The target is a lipocalin-like domain-containing protein from Roseivirga, which may be one domain of the full protein: MKKSIYLLLLISFASCRNTDHLSPLDLVGTWQNTALNVDINSVNDTDSMSTLVVAPGEWEKVLSIKPIKTTYWTDGTFASVYIGLDGKELGREKGKWSISNDSLILVSNNYRNAYRVTFSKDQARFVSLLDWDQDGSRDDLYDGWQKKVN

The starting binder is a nanobody, and residue numbers simply count along each chain shown: QVQLVESGGGLVQAGGSLRLSCAASGANINPFRVTWFRQAPGKEREFVAAVLMILDITTYLPSVKGRFTISRDNAKNTVYLQMSSLKPEDTAVYYCGGRIPGGSRSRDNVNYWGQGTQVTVSS

Computed backbone of the complex, before any changes:
Amino acid sequence: MKKSIYLLLLISFASCRNTDHLSPLDLVGTWQNTALNVDINSVNDTDSMSTLVVAPGEWEKVLSIKPIKTTYWTDGTFASVYIGLDGKELGREKGKWSISNDSLILVSNNYRNAYRVTFSKDQARFVSLLDWDQDGSRDDLYDGWQKKVN
Amino acid sequence: QVQLVESGGGLVQAGGSLRLSCAASGANINPFRVTWFRQAPGKEREFVAAVLMILDITTYLPSVKGRFTISRDNAKNTVYLQMSSLKPEDTAVYYCGGRIPGGSRSRDNVNYWGQGTQVTVSS
């Protein structure tokens, strides 16, 4: 686009553009976690950091649950289903989703998280600063991958 | 179905100690984040301490840091809250809660709650 600008065209940047905008059409459906990286700050009230890493194929081994299934519906609701290794449902999480300023906003149980979501084929990457270790600070970098399953 | 049961509460004089237990059944608690909360009469539920089991990362409410210690026994599928130097303001019903990793949102967001155990600290 760079680009663009020497010859061009009317177009748009064929190489990278369609993935820069979060569209409801790309999100709606059912997704399953495949990988996760969380950088956790202020471990045990020190300046130390720790990293939780779940590589592709390691979800069950590392987390002792099946990959989480999350469905986003056109009516602006979502649900995540948690299944144990024995196949029994451990729980569900429900809430509302919306898109604001190219961020995915999830609202559930008195919280509101914003994610940057990027799509590549049938995969999506969700990135956010969260209070993942629940120490009261939103300083933990969540970086999770999901694959669309329908 | 995951169940959490608290025990170990009771009446104790100020300066005393108690150990609370949070015993889990229905799932291995090792992948969970386990959190202790407390609620005094007429007040909102308050975070006390938590452990992220898979990384052994602990956090504490500032007013209990140094007095309370969270620990665990994986063989018994149990998390403990060791409370020492107890004060009358620690009087509350203490709850444990469990949160499944990968879906966490906030400190107060848990998937499972226990029924609670009463701690009363007399002056």

Every structure and every verdict on binding below comes from computer prediction; nothing here was measured at the bench.

Round one makes two replacements in CDR3, the long third loop of the nanobody: arginine 105 to leucine and arginine 107 to alanine. The predicted effect is neutral, so the starting design stays as the reference, the best design so far against which each round is judged. Arg105 sits only loosely near the target's Asn113 and Asp131, while Leu105 makes a backbone hydrogen bond to Tyr115. Arg107 lies against Gln134, and Ala107 keeps just a faint contact with Trp132. The binder's Pro101 also loses its contact with Leu63. Gains and losses are both modest, which may be why they cancel.

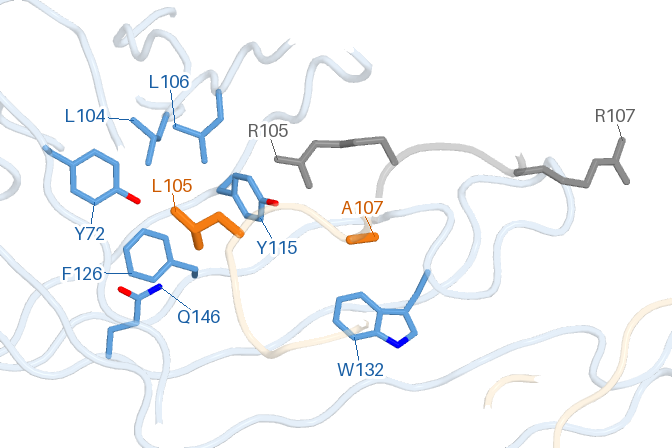
Arginine 105 to leucine and arginine 107 to alanine, with old side chains in gray, new ones in orange and target residues such as Tyr115, Trp132 and Gln146 in blue. Throughout, dashed lines are the polar contacts of just the one model drawn; some don't hold up in repeat predictions, and the text doesn't count them.

Round two returns to the reference and tries arginine 99 to glycine with arginine 105 to glutamine, both in CDR3. Predicted affinity rises clearly, and this pair becomes the new reference. Arg99 has only a glancing contact with the target's Trp132, and Gly99 has no steady contact at all. Gln105, however, settles against Trp132. Elsewhere, the binder's Arg33 no longer rests on Asp133. One plausible reading is that the loop benefits from shedding positive charge that had no firm partner, but the two replacements came together and their shares can't be separated.

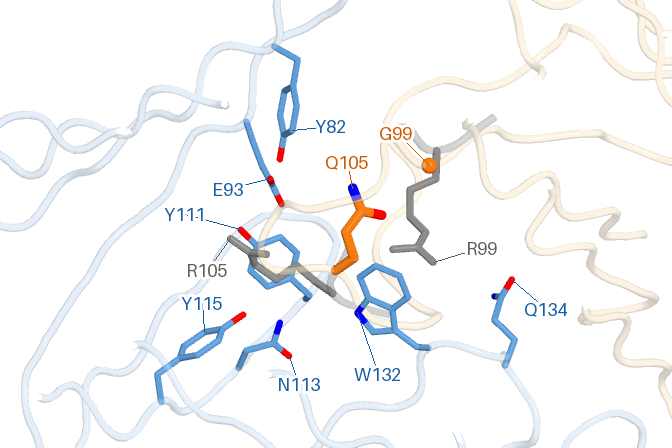
Arginine 99 to glycine and arginine 105 to glutamine, near the target's Trp132, Glu93 and Asn113.

Round three changes one residue, glutamine 105 to glycine. The predicted effect is neutral, and the reference is kept. The contact between Gln105 and the target's Trp132 disappears, leaving Gly105 with a slight touch on Asn113. Since losing the side chain costs nothing noticeable, the glutamine's contact with Trp132 probably contributed little to the previous gain.

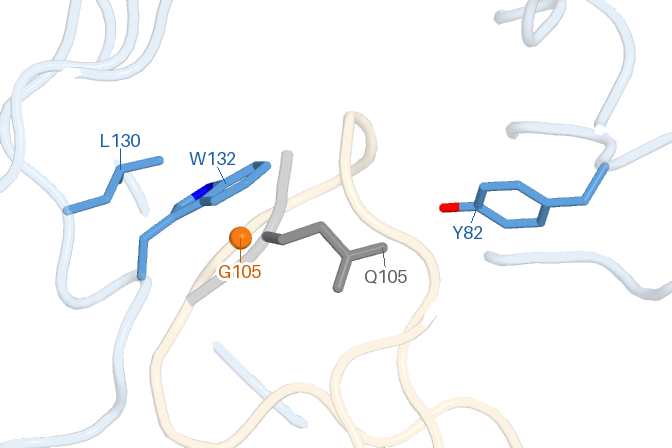
Glutamine 105 to glycine, beside the target's Trp132, Tyr82 and Leu130.

Round four pairs threonine 59 to valine, in CDR2, with glycine 102 to proline, in CDR3. Together they are expected to hurt binding, and the reference stands. The side chain of Thr59 hydrogen-bonds to the backbone of the target's Asp133 and rests on Gln134 and Asp135; Val59 still touches all three residues but has no hydroxyl with which to hydrogen-bond. Gly102 loses its backbone hydrogen bond to Tyr142, and Pro102 leans on Leu36 and Trp59 instead. The binder's Ile29 gains contact with Leu90, and its Phe32 with Leu52 and Trp132. The likely lesson is that added greasy contact doesn't repay the lost hydrogen bonds, though either replacement could be the main culprit.

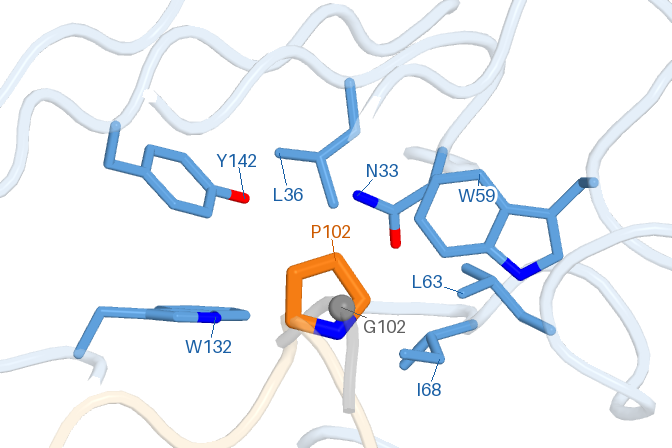
Glycine 102 to proline, near the target's Leu36, Trp59 and Tyr142.

Round five takes the same CDR3 position the other way, glycine 102 to arginine. This is expected to help, and the design becomes the reference. In place of the glycine's backbone hydrogen bond to the target's Tyr142, Arg102 forms a salt bridge with Glu93, lies along it, and makes a backbone hydrogen bond to Asn113. The whole binder shifts. The side chains of Arg33 and Arg107 now hydrogen-bond to the backbones of Trp132 and Gln134, while Thr35 loses a hydrogen bond to Gln134, Thr59 its contact with that residue, and Leu52 its contact with Trp132. Pairing a positive side chain with the negative Glu93 is the simplest explanation.

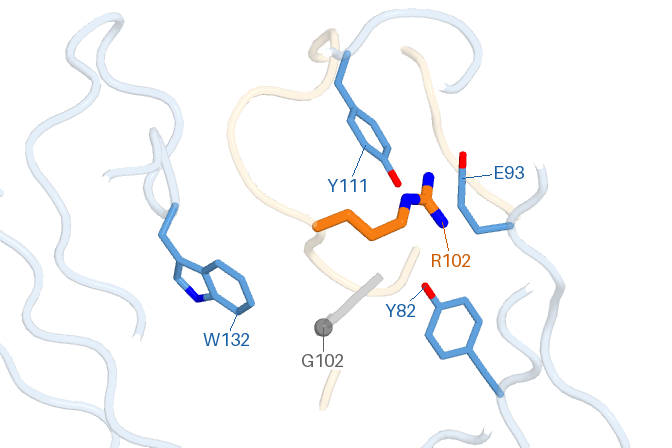
Glycine 102 to arginine, reaching the target's Glu93 near Tyr82 and Tyr111.

Round six trims isoleucine 100, in CDR3, to alanine. Predicted affinity falls sharply, and the reference is unchanged. Ile100 rests on the target's Tyr82, whereas Ala100 only grazes Glu93. The pose shifts too: Arg102 no longer lies along Glu93, Arg107 loses its hydrogen bond to the backbone of Gln134, and Tyr112 comes away from Leu90. New contacts from Leu52 and Leu55 to Trp132, and a backbone hydrogen bond from Gly103 to Gln134, don't compensate. Alanine is probably too small to fill the space beside Tyr82.

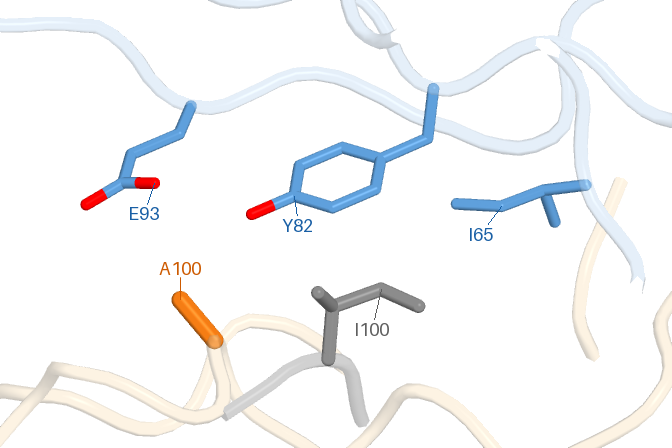
Isoleucine 100 to alanine, near the target's Tyr82, Ile65 and Glu93.

Round seven makes two CDR2 replacements, leucine 52 to valine and isoleucine 57 to histidine. The predicted effect is negative, and neither is carried forward. Leu52 has only light contact with the target's Ile40 and Trp132, and Val52 has none that is steady. Ile57 sits on Ile40 and Val43; His57 stays there and adds Asp133. The binder's Pro31 also picks up Ser64. A polar ring may suit the oily Ile40 and Val43 less well than isoleucine does, but the round can't say which replacement does the harm.

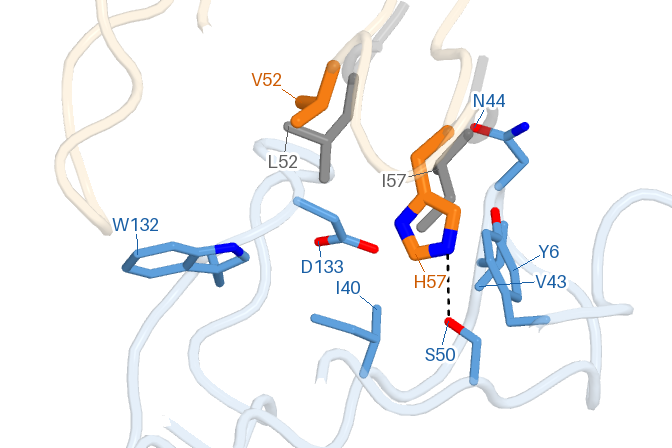
Leucine 52 to valine and isoleucine 57 to histidine, near the target's Ile40, Val43 and Asp133.

Round eight changes tyrosine 112, near the end of CDR3, to isoleucine. Predicted affinity drops, and the reference remains. Tyr112 rests on the target's Leu90 and its side chain hydrogen-bonds to that residue's backbone. Ile112 keeps no steady contact. Isoleucine is greasy enough for Leu90 but has no polar group to replace the hydrogen bond, which likely matters here.

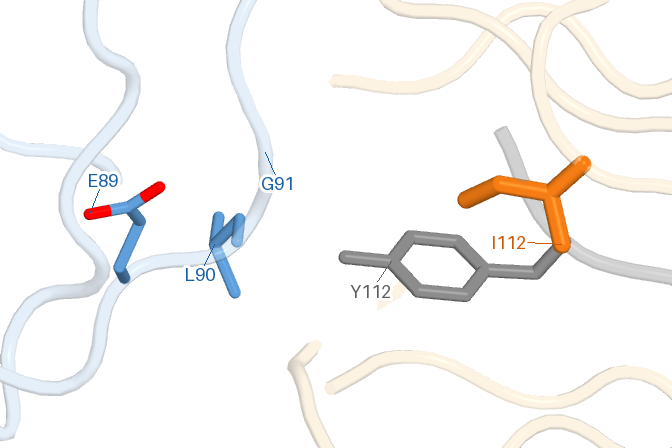
Tyrosine 112 to isoleucine, beside the target's Glu89, Leu90 and Gly91.

Round nine combines alanine 27 to leucine, in CDR1, with tyrosine 112 to asparagine. The pair is expected to hurt, and the reference holds. Ala27 touches the target's Leu90, while Leu27 moves to Lys88. Asn112 finds no steady partner. As the pose shifts, Val2 and Ile29 reach Leu90 and Phe32 reaches Leu63, but Pro31 leaves Ile65 and Arg102 loses both its salt bridge and its contact with Glu93. Asparagine is polar but smaller than tyrosine and lacks its aromatic ring, which may be why it can't stand in; how much Leu27 adds to the damage is unknown.

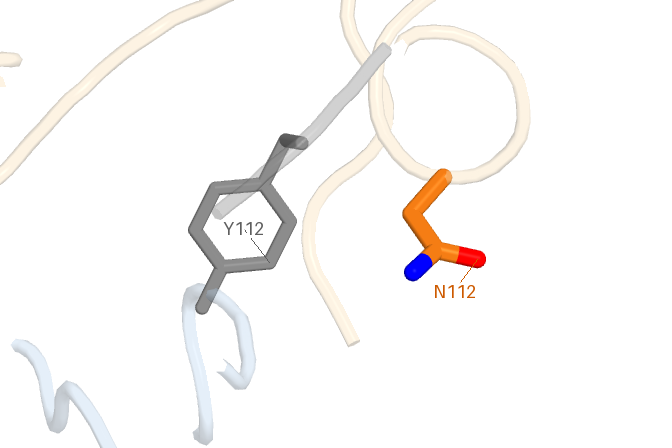
Tyrosine 112 to asparagine, with no target residue close enough to be drawn.

Round ten joins isoleucine 54 to valine, in CDR2, and glutamine 105 to proline, in CDR3. No real change is predicted, so the reference stays. Ile54 rests on the target's Leu52; the slightly smaller Val54 touches Leu52, Val62 and Leu63 only lightly. In the current pose Gln105 lies on Tyr111 and makes a backbone hydrogen bond to Gln134, whereas Pro105 sits against Asp131 and Arg138. Pro31 gains Ser64, Thr59 gains Asp135, and Arg102 trades its packing on Glu93 for a hydrogen bond to Tyr82. These exchanges appear to balance.

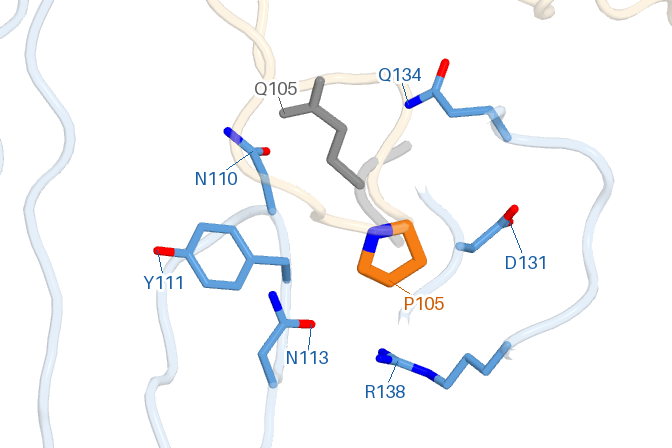
Glutamine 105 to proline, near the target's Tyr111, Asp131, Gln134 and Arg138.

Round eleven replaces arginine 102 with proline. The predicted effect is negative, and arginine is retained. The salt bridge and packing with the target's Glu93 vanish, as does the backbone hydrogen bond to Asn113; Pro102 rests on Tyr82 instead. The pose shifts, bringing Pro31 to Ser64 and Ile100 to Leu90. With only one residue changed, the loss belongs to this position, and the missing positive charge opposite Glu93 is the likeliest cause.

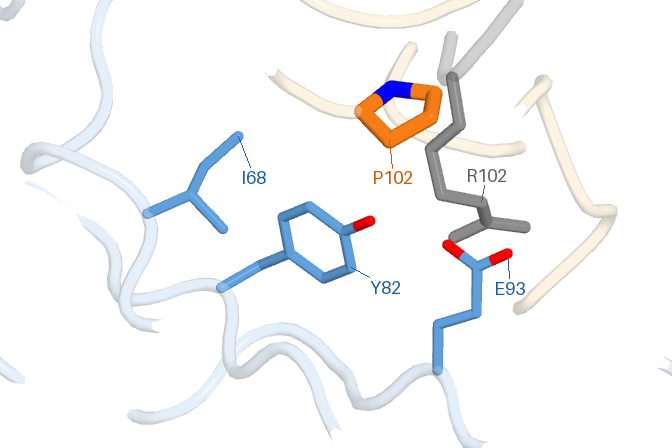
Arginine 102 to proline, near the target's Glu93, Tyr82 and Ile68.

Round twelve changes asparagine 109, in CDR3, to aspartate. Predicted affinity stays level, and the reference is kept. The binder's Asn109 only skims the target's own Asn109, while Asp109 rests on the target's Asn110 and hydrogen-bonds to it. Ser104 also gains contact with Tyr111. The contacts look improved, and they don't explain why the prediction fails to follow.

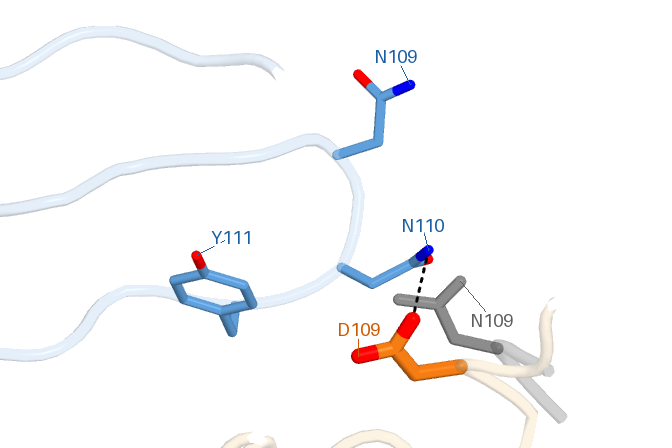
Asparagine 109 to aspartate, near the target's Asn109, Asn110 and Tyr111.

Round thirteen pairs threonine 58 to asparagine, in CDR2, with serine 104 to alanine, in CDR3. Again the predicted effect is neutral, and the reference is unchanged. Position 58 keeps its backbone hydrogen bond to the target's Asn44 with either residue. Ser104 gives up hydrogen bonds to the backbone of Asp131 and to Arg138, while Ala104 rests on Tyr111 and makes a backbone hydrogen bond to Gln134. Thr59 gains Asp135, and the side chain of Gln105 now hydrogen-bonds to the backbone of Arg112. The new contacts may offset the lost ones.

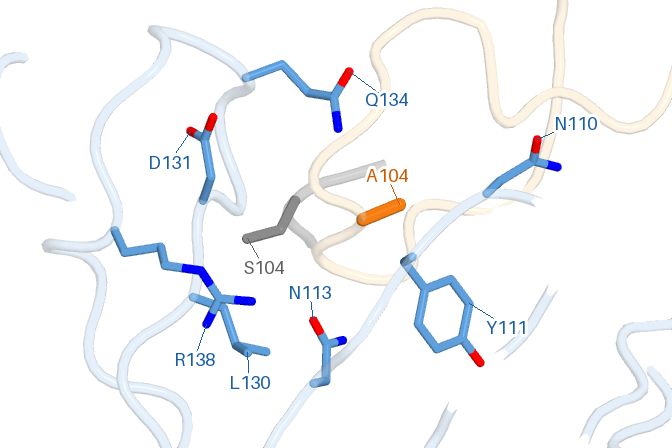
Serine 104 to alanine, near the target's Tyr111, Asp131, Gln134 and Arg138.

Round fourteen combines two CDR3 replacements, arginine 107 to alanine and tyrosine 112 to asparagine. Binding is expected to suffer, and the reference stays. The side chain of Arg107 hydrogen-bonds to the backbone of the target's Gln134 and lies on that residue; Ala107 hardly reaches it. Asn112 again lacks a steady contact, so the hold on Leu90 is gone. The pose shifts, with Thr35 and Thr59 gaining contacts to Gln134 and Thr59 also meeting Asp135. Losing Tyr112 could account for the decline, since changing it alone was already harmful; the share due to Arg107 is unclear.

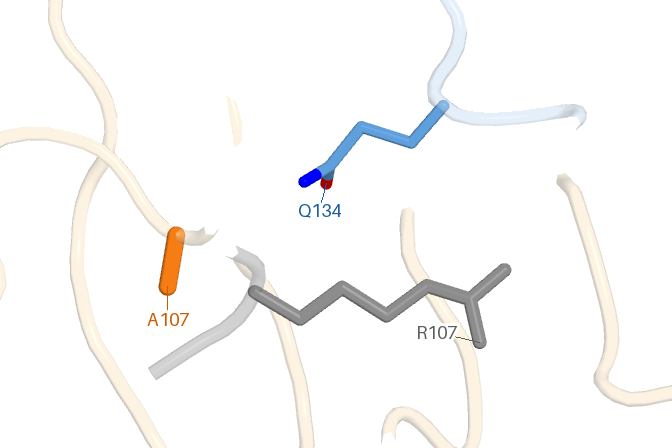
Arginine 107 to alanine, beside the target's Gln134.

Round fifteen tries proline 31 to alanine, in CDR1, together with asparagine 109 to aspartate. Predicted affinity rises clearly, and the pair enters the reference. Pro31 rests on the target's Ile65, while Ala31 sits on Ser64. Asp109 lies against Asn110 but also places a negative charge near the negative Glu93, which should be unfavorable if anything. Gly103 gains a backbone hydrogen bond to Asn113. Because aspartate alone made no difference, the gain points to Ala31 or to the combination, and the contacts don't fully explain it.

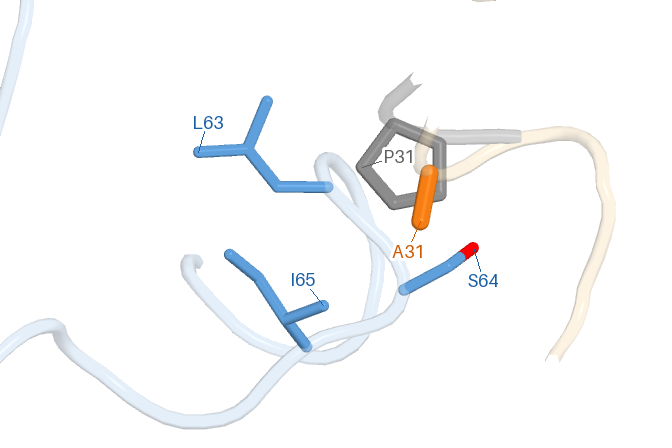
Proline 31 to alanine, near the target's Leu63, Ser64 and Ile65.

Round sixteen pairs leucine 52 to valine, in CDR2, with valine 110 to tyrosine, in CDR3. A large loss of affinity is predicted, and the reference remains. Leu52 lightly touches the target's Ile40 and Trp132; Val52 rests on Asp133. Position 110 has no steady target contact before or after. Lys65 gains a salt bridge with Asp45, but hydrogen bonds disappear from Arg33 to the backbone of Trp132, from Ser104 to the backbone of Asn110, and from the backbone of Ser106 to Gln134. The bulk of Tyr110 may disturb the loop, though Val52 shares the suspicion.

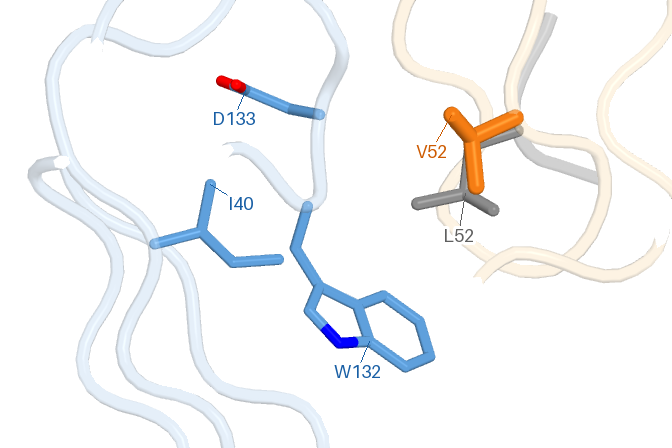
Leucine 52 to valine, near the target's Ile40, Trp132 and Asp133.

Round seventeen changes proline 101 to phenylalanine and glutamine 105 to alanine, both in CDR3. The predicted effect is strongly negative, and the reference stands. Pro101 rests on the target's Trp132; Phe101 touches that residue plus Leu36, Leu52, Trp59 and Leu63. Gln105 leaves Arg138, and Ala105 makes a backbone hydrogen bond to Asn113. The pose shifts, however, and hydrogen bonds are lost from Asn30 to Ser64, from Gly103 to Asn113 and from Ser104 to the backbone of Asn110. The larger phenylalanine probably finds its contacts at the expense of the rest of the interface, although the replacements aren't separated.

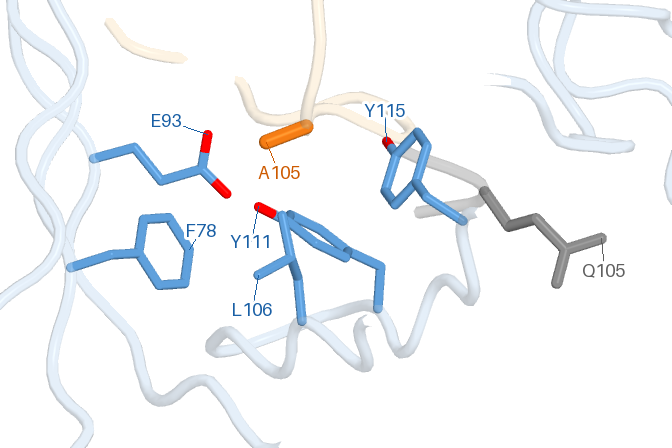
Glutamine 105 to alanine, near the target's Glu93, Tyr111 and Tyr115.

Round eighteen replaces glycine 103, in CDR3, with tyrosine. Predicted affinity falls steeply, and glycine is kept. Gly103 makes a backbone hydrogen bond to the target's Asn113; Tyr103 instead bonds through its backbone to Tyr115 and lies against Leu106, Tyr115 and Tyr142. Leu52 gains Trp132, Thr58 a hydrogen bond to Asn44, and Lys65 a salt bridge with Asp45. Yet Asn30 loses its hydrogen bond to Ser64, and Ser104 loses those to the backbone of Asn110 and to Gln134. A large side chain where there was none likely forces neighboring residues out of place.

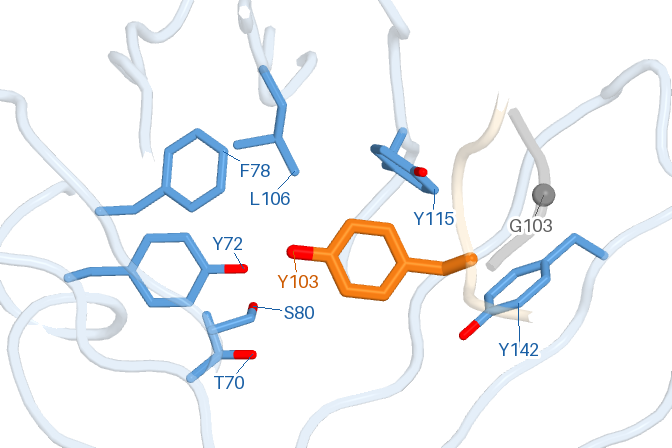
Glycine 103 to tyrosine, near the target's Leu106, Tyr115 and Tyr142.

The overall best is the design from round fifteen, predicted to bind far better than the start, with a modelled interface of moderate confidence. It carries Ala31, Gly99, Arg102, Gln105 and Asp109: QVQLVESGGGLVQAGGSLRLSCAASGANINAFRVTWFRQAPGKEREFVAAVLMILDITTYLPSVKGRFTISRDNAKNTVYLQMSSLKPEDTAVYYCGGGIPRGSQSRDDVNYWGQGTQVTVSS

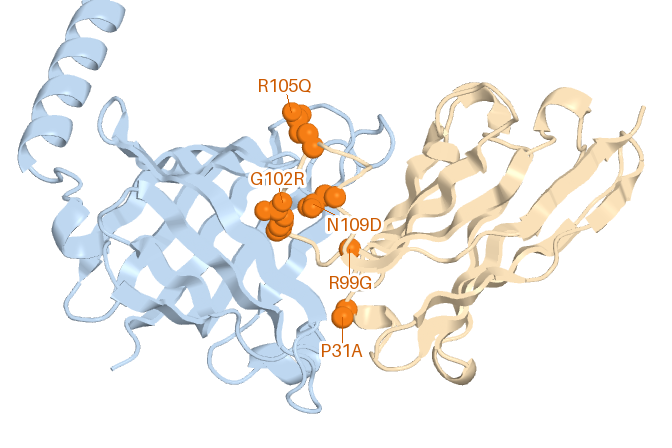
The whole final complex, with the target in pale blue, the binder in pale orange and the side chains that differ from the start as orange spheres.

Taken together, the predictions favor a binder that holds this target mainly through CDR3. Position 102 wants a positive side chain to meet Glu93, and proline is a poor substitute. Position 100 wants a greasy side chain larger than alanine beside Tyr82. Position 112 wants tyrosine, which combines contact with Leu90 and a hydrogen bond to its backbone; neither isoleucine nor asparagine replaces it. Position 103 is best left as glycine, and bulk at 101 or 110 looks risky, though those two were tested only alongside other replacements. Position 105 is tolerant: glycine matches glutamine, and proline does so in a pair. In CDR2, keeping Leu52 and a greasy Ile57 near Ile40 and Val43 is the cautious choice, since both rounds with Val52 went badly, each with a partner. In CDR1, alanine at 31 looks favorable near Ser64, at least with Asp109. Above all, the predictions warn against counting contacts: several replacements gain new ones yet are expected to bind worse, often as established hydrogen bonds are lost.